A glutamine on one of the target's helices sits within reach of several residues of the nanobody's CDR3. The target is an anti-sigma factor antagonist from Pseudomonadota, and the site runs from this glutamine across neighboring helices and loops to a pair of strands. All structures and outcomes here are computed predictions, untested by experiment.

Target: MAFSTIVEMNGREAWITLDGELDAGVAGEFRQAIEQVAQHKPEKLVLFASKLQFMASAGLRVLVFAKQHMGREVSIHVVGASGPVLNTLLMSGFDQSVYLQESYP

Starting nanobody: QVQLVESGGGLVQPGGSLRLSCAASGFAFEFFDMYWVRQAPGKGPEWLSHMDAYDGSTKYTDSVKGRFTISRDNAKNTLYLQMNSLKPDDTAVYYCVAELGLNGPNYYWGQGTQVTVSS

Computed backbone of the complex, before any changes:
């Protein structure tokens, strides 16, 4: 399955672009991207999800990891999630834990 | 909608034990941190125990450490508090609390269950 991440530090913000289908087989790549940006101790994590077509429960587990690993003070934004990905976030209650936005800033 | 329903409270003699349950619904229980909080008459809330959603690690306040055990069963969407060696000072309403928050704590509280420790 096709999945990729692009990692970019933009000042005190960590940007990760998620592209493709995030299933259990590739969740490790997403986790590694989180670990990479966490080293810089950002104030904000921005996940660009406009090209993310699918997210399995393993992707939600990486969001739990990010929340725990980076700390409560780091805001997490999910930008451009739609379709099945948005529904998964809403039905799981993650809309209570991250900022869901159509665009960024 | 998020719902948390506690049960298992009651009247117990000093030295006794109780097991509280909290049935969760309306959210994906396994992904969120959970707490037990109690409030005794005339006192503020005391945050007793924490269960981390990621690794399952637990924390306790000193007043209950060694006597109380938090656990969760994700298949049943249920949080537990095992309370042993109960003392009259443990008399309180006990609340199950879920942390879902948007960029800061946002806590959802159950209705509470009364525990009374008295001879």
């Amino acid at each position: 399955m096709a999945f990729s991440t692009i990692v970019e530090m933009n000042g005190r913000e960590a940007w990760i672009t998620l592209d493709g289908e995030l299933d259990a087989g590739v969740a490790g790549e997403f986790r590694q991207a989180i670990e990479q940006v966490a080293q810089h101790k950002p104030e904000k994590l921005v996940l660009f999800a406009s090209k993310l077509q699918f997210m399995a429960s393993a992707g939600l587990r990486v969001l739990v990891f990010a929340k725990q690993h980076m700390g409560r003070e780091v805001s997490i934004h999910v930008v451009g999630a739609s379709g099945p990905v948005l529904n998964t976030l809403l039905m799981s209650g993650f809309d209570q834990s991250v900022y869901l936005q159509e665009s960024y800033p | 909608q998020v719902q948390l329903v506690e049960s298992g409270g009651g009247l117990v003699q000093p030295g006794g034990s109780l097991r509280l349950s909290c049935a969760a619904s309306g959210f994906a229980f396994e992904f969120f941190d959970m707490y037990w909080v109690r409030q005794a008459p005339g006192k503020g809330p005391e945050w007793l125990s924490h269960m981390d959603a990621y690794d399952g690690s637990t924390k306790y306040t000193d007043s209950v450490k060694g006597r109380f055990t938090i656990s969760r069963d994700n298949a049943k969407n249920t949080l537990y508090l095992q309370m042993n060696s109960l003392k009259p000072d443990d008399t309180a309403v006990y609340y199950c609390v879920a942390e879902l928050g948007l960029n800061g704590p946002n806590y959802y509280w159950g209705q509470g269950t009364q525990v009374t420790v008295s001879s």

Numbering is sequential along each chain and follows no antibody scheme. At the start, CDR1 and CDR2 cover the helical face around the target's R61 and V64, while CDR3 follows the target from that glutamine, Q96, to Y99. Substitutions are all in the nanobody, and each mutant is built on and compared with the incumbent, the best design so far.

Y54I, in CDR2, is predicted to bind more weakly. The tyrosine hydrogen-bonds to the target's R31 and lies against its V64, F65 and Q68. Isoleucine has neither the ring nor the hydroxyl, and the mutant cannot be placed reliably on the target.

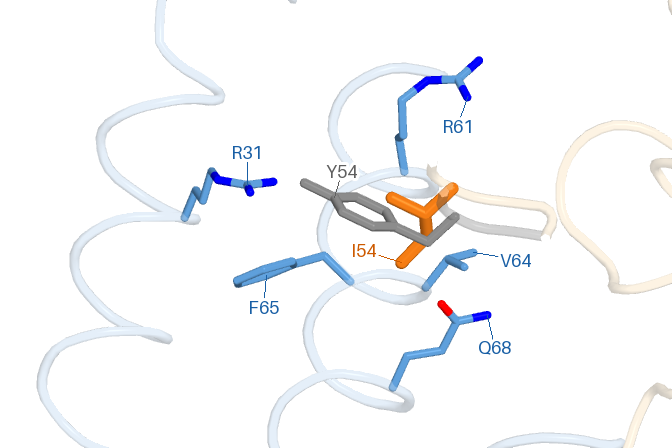
Y54I beside the target's R31, V64, F65 and Q68, with the old side chain gray, the new one orange and target residues blue. The close-ups each come from a single predicted structure, whose polar contacts are dashed; only those that persist from model to model count as bonds in the text.

With F31E, in CDR1, computed binding goes down. The phenylalanine rests among the target's L60, R61, V64 and F94. The mutant's position is uncertain, but a carboxylate is probably costly to bury in so nonpolar a patch, even beside an arginine.

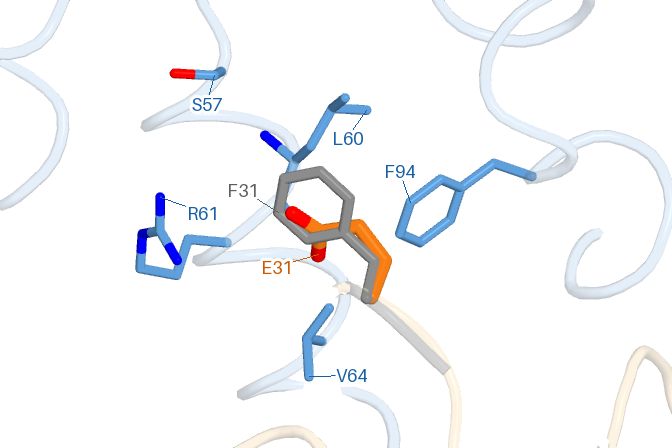
F31E laid onto the earlier pose, among the target's L60, R61, V64 and F94.

The triple mutant F32I/G101Y/Y108S is less likely to bind, by the model. In the incumbent, F32 of CDR1 covers the target's G93 and F94. In CDR3, the G101 backbone pairs with the target's Q96 and S97, and Y108 hydrogen-bonds to that same glutamine. No dependable complex emerges, and the loss cannot be assigned to any one substitution.

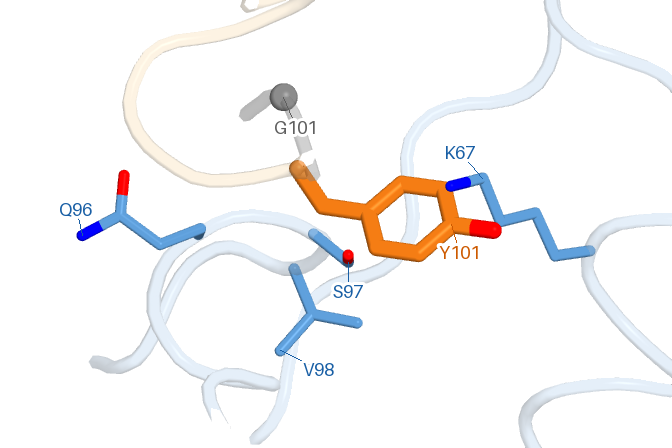
G101Y laid onto the earlier pose, near the target's K67, Q96, S97 and V98.

Predicted affinity is lower for F27D. This CDR1 phenylalanine only grazes the target's S92, so direct contact hardly explains why the mutant has no settled placement. The ring may instead support the loop's shape, which a small charged residue would do poorly.

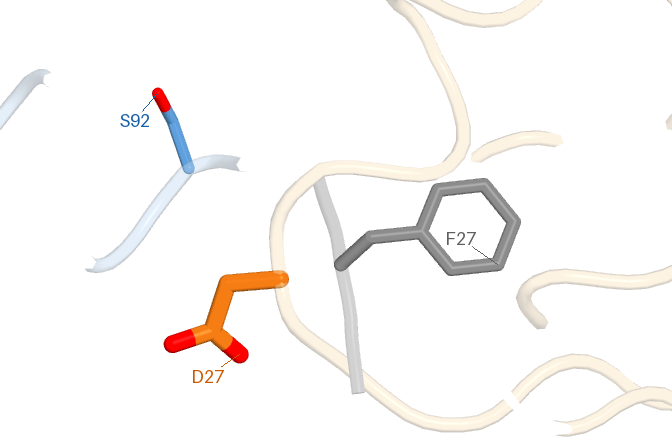
F27D laid onto the earlier pose, next to the target's S92.

F31M is computed to be unfavorable. Methionine keeps the position hydrophobic, yet yields no trustworthy arrangement against the target's L60, R61, V64 and F94. Taken with the glutamate, this suggests that the patch needs the breadth and rigidity of a ring.

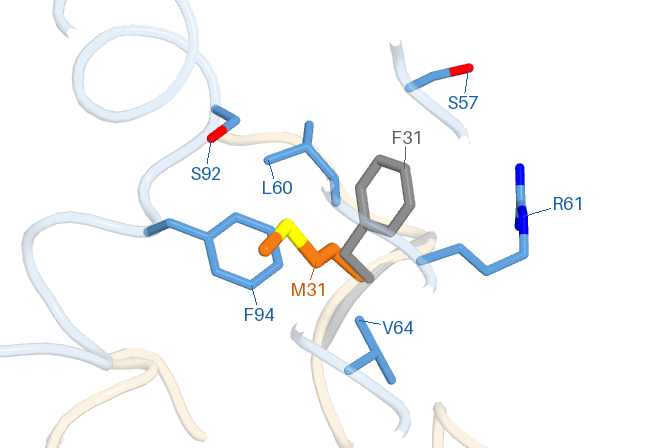
F31M laid onto the earlier pose, with the target's L60, R61, V64, S92 and F94.

Computed binding goes down with L100I, in CDR3. The leucine leans on the target's Q96 and makes a backbone hydrogen bond to its S97. Isoleucine is the same size but branches next to the backbone, which may disturb the loop; how this mutant docks is unclear.

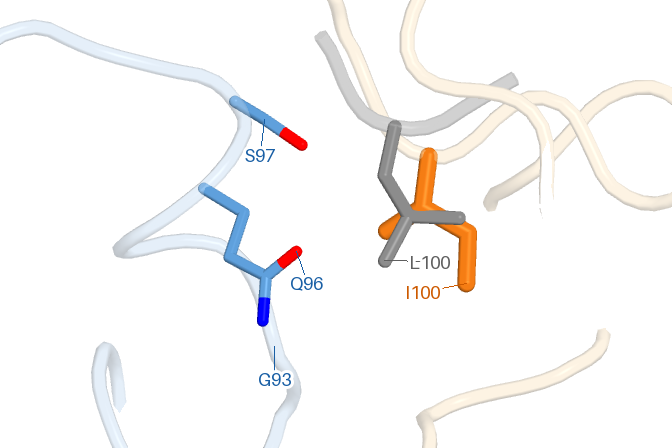
L100I near the target's G93, Q96 and S97.

L100F is predicted to bind more tightly and becomes the incumbent. The phenylalanine still lies against the target's Q96, although the backbone bond to S97 disappears, as does the bond from the nanobody's Y108 to Q96. The contacts alone do not explain the gain, but a flat ring may cover the glutamine better than leucine does.

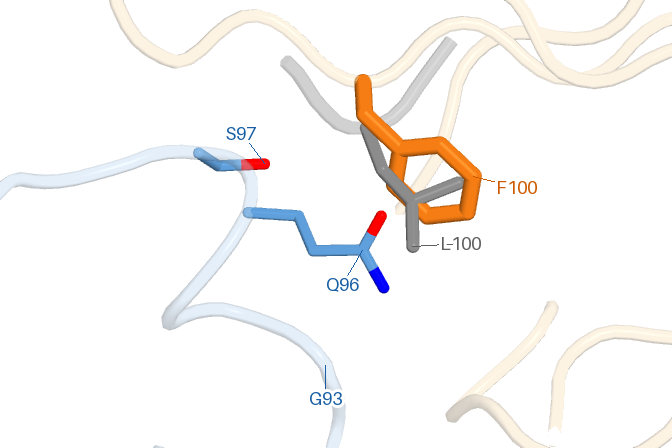
L100F near the target's G93, Q96 and S97.

G101N leaves predicted affinity about the same, so glycine stays. In the new incumbent, G101 only brushes the target's K67, Q96 and S97. Asparagine contacts the target's K67 and R72, hydrogen-bonds to the R72 backbone, and uses its own backbone to bond with K67 and Q96. These gains may be offset by the cost of stripping water from polar groups.

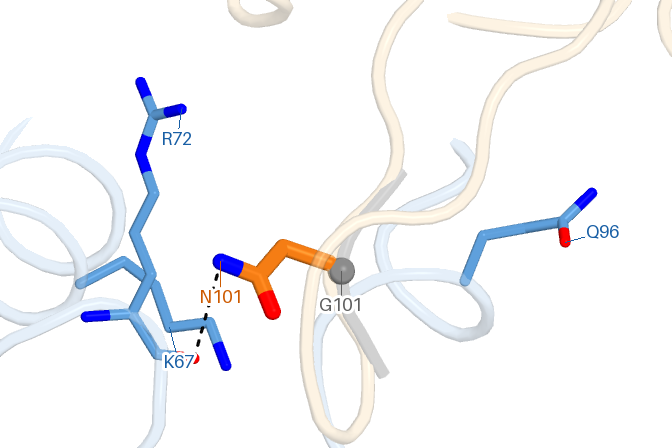
G101N with the target's K67, R72 and Q96.

A28H, in CDR1, lowers computed binding. Histidine keeps the alanine's contact and backbone pairing with the target's S92 and adds a hydrogen bond to it. Elsewhere, the nanobody's D52 loses its bond to the target's Q68, and its L102 loses backbone pairing with Q96. The bulkier residue may shift the whole nanobody for a small local gain.

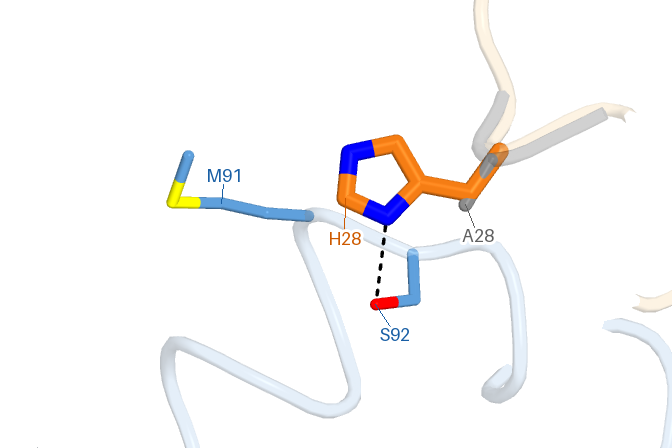
A28H beside the target's M91 and S92.

F31P is far less likely to bind, by the model, and the geometry of its complex is unresolved. Proline removes the ring that meets the target's L60, R61, V64 and F94. It also restricts the CDR1 backbone, which probably compounds the loss.

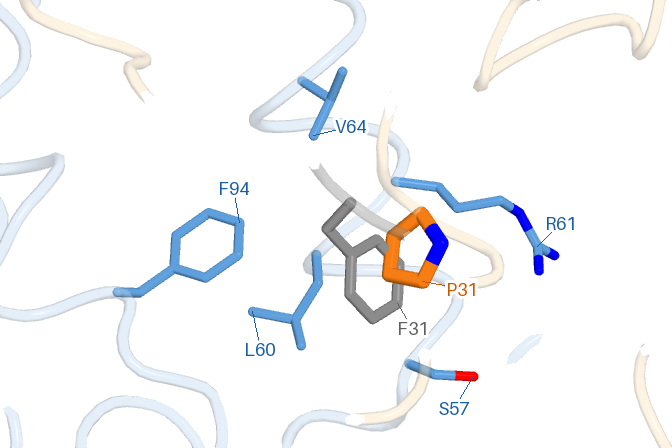
F31P facing the target's L60, R61, V64 and F94.

Predicted affinity is much lower for F100P. The aromatic cover over the target's Q96 is gone, and no reliable binding mode appears. Like isoleucine at this position, proline constrains the main chain, and may keep CDR3 from following the target.

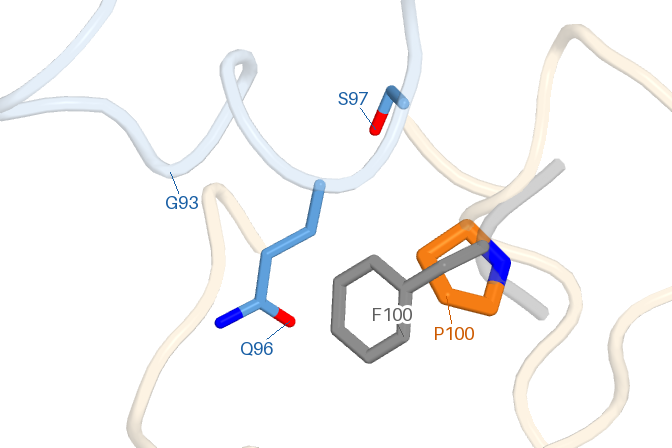
F100P near the target's G93, Q96 and S97.

With L102Y, in CDR3, computed binding goes up, and the substitution is carried forward. Leucine lies along the target's Q96, S97, V98 and Y99. Tyrosine extends that contact to the target's D95 and hydrogen-bonds to its backbone, while the main chain trades a bond with Q96 for one with K67. The nanobody's G104 also gains backbone pairing with the target's R72. A longer ring with a polar tip seems to suit this partly polar surface.

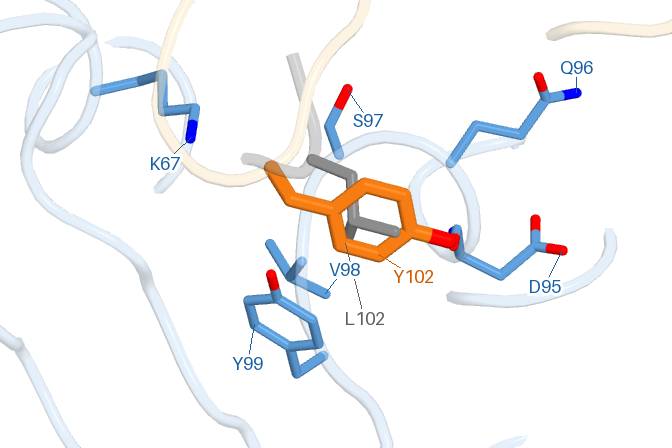
L102Y with the target's K67 and the stretch from D95 to Y99.

E99L, in CDR3, is computed to be strongly unfavorable. The glutamate lies against the target's R72 and forms a salt bridge with it. Leucine cannot pair with the charge, which may matter in this background, and the mutant finds no convincing placement.

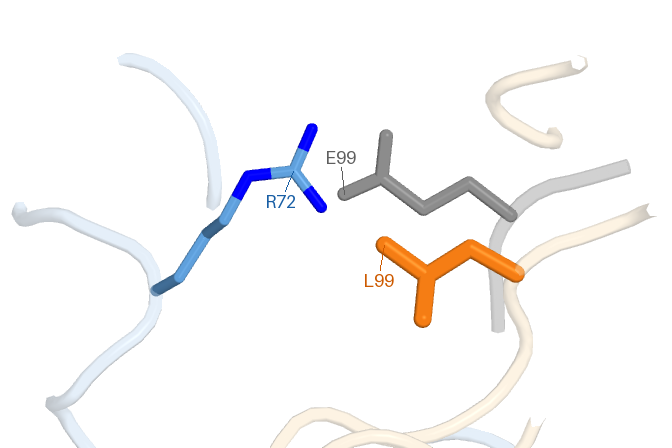
E99L next to the target's R72.

Y54L is predicted to bind much more weakly. Leucine still meets the target's V64 and F65 and also touches Q68, but the hydrogen bond to the target's R31 is lost, along with the bond from the nanobody's G101 backbone to K67. As with isoleucine, nonpolar bulk appears to be no substitute for a hydroxyl-bearing ring.

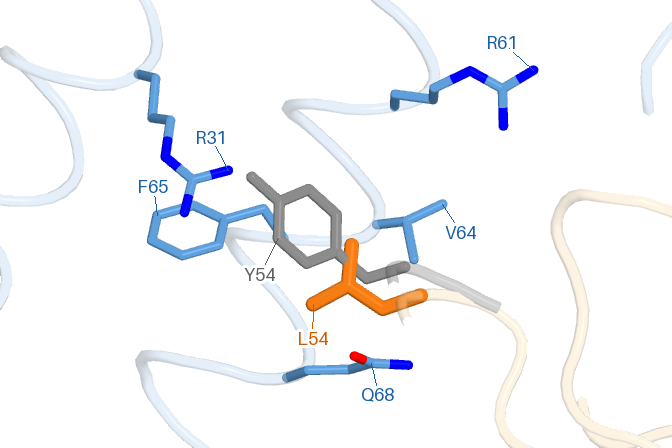
Y54L beside the target's R31, V64, F65 and Q68.

For A28T/E30Y/Y54L, computed binding goes down sharply. In the incumbent, A28 pairs with the backbone of the target's S92, E30 is only marginally in contact with its R61, and Y54 bonds to its R31. The mutant cannot be positioned with confidence. Y54L is damaging alone, so little can be inferred about the CDR1 substitutions.

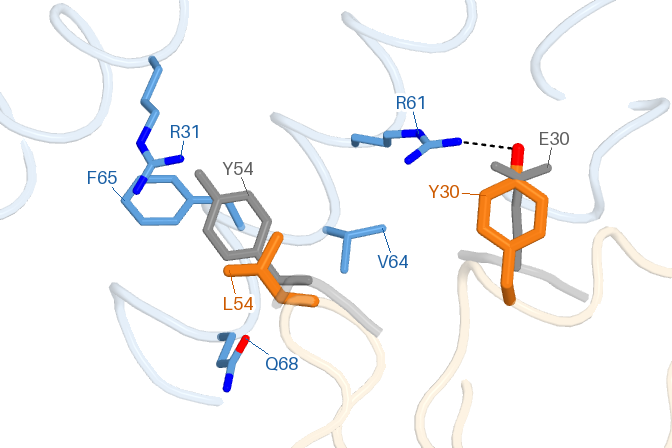
Y54L and E30Y near the target's R31, R61, V64, F65 and Q68.

A28T/F29V/E99L is predicted to bind much more tightly and takes over as the incumbent. Threonine keeps the alanine's contact and backbone pairing with the target's S92, and position 29 has no steady target contact before or after. L99 rests against the target's R72 without a salt bridge. The nanobody's framework V2 now touches the target's Q96, and its N103 gains a hydrogen bond to the target's Y99.

Since E99L alone is strongly unfavorable in the model, its effect evidently depends on the CDR1 substitutions, and the salt bridge is dispensable in their company. A reshaped CDR1 may let the nanobody seat differently, but no single substitution can take the credit.

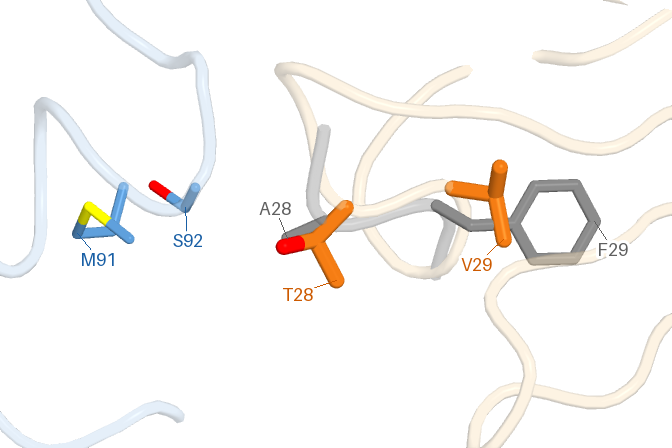
A28T and F29V near the target's M91 and S92.

F27L/D52H/N103D has a far lower predicted affinity. Before the change, F27 skims the target's M91, S92 and G93, D52 in CDR2 hydrogen-bonds to its Q68, and N103 in CDR3 bonds to its Y99. The mutant has no well-defined complex. Altered CDR1 support, disrupted hydrogen bonds or a new negative charge near the target's E73 could each contribute.

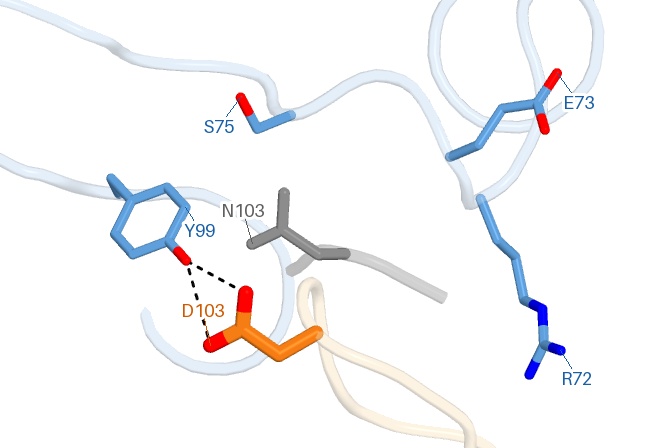
N103D with the target's R72, E73, S75 and Y99.

G101S is computed to be unfavorable. Serine keeps the glycine's backbone bonds to the target's K67 and Q96, but its neighbors rearrange. The nanobody's Y102 gives up its bonds to the target's K67 and D95 for backbone pairing with Q96, and its F32 moves from the target's F94 to Q96. Asparagine is tolerated here before L102Y, so the cost may be specific to serine or to this later background.

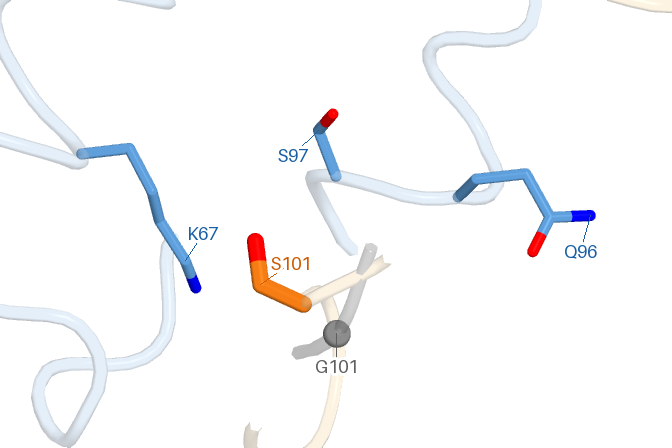
G101S with the target's K67, Q96 and S97.

The best design overall carries A28T/F29V/E99L/L100F/L102Y. It is far more likely to bind than the starting nanobody, by the model, and its interface is predicted with confidence.

Final nanobody: QVQLVESGGGLVQPGGSLRLSCAASGFTVEFFDMYWVRQAPGKGPEWLSHMDAYDGSTKYTDSVKGRFTISRDNAKNTLYLQMNSLKPDDTAVYYCVALFGYNGPNYYWGQGTQVTVSS

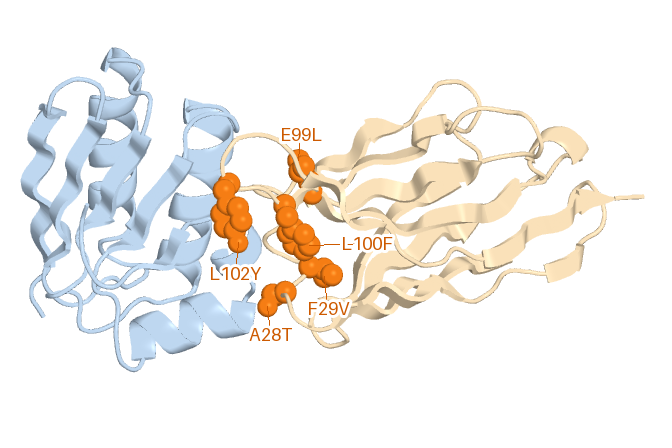
The final complex, with the target pale blue, the nanobody pale orange and side chains that differ from the start as orange spheres.

The predictions favor aromatic side chains across this site. On the helical face, they favor F31 in the target's L60, R61, V64 and F94 patch, and Y54 covering the target's V64 and F65 while bonding to its R31. In CDR3, they favor F100 over the target's Q96 and Y102 along the target's D95 to Y99, with glycine between them for backbone bonds to K67 and Q96.

Around these rings, the best design keeps a small residue at 28 paired with the target's S92. It also retains F32 against the target's F94, and E30, D52 and N103 as polar partners for the target's R61, Q68 and Y99, though none of these is tested alone. Leucine at 99 is favored only together with A28T/F29V.

The predictions argue against nonaromatic residues at 31 and 54, proline or isoleucine at 100, aspartate at 27, histidine at 28 and serine at 101. An added hydrogen bond is a poor guide by itself, particularly when contacts elsewhere are lost to make it.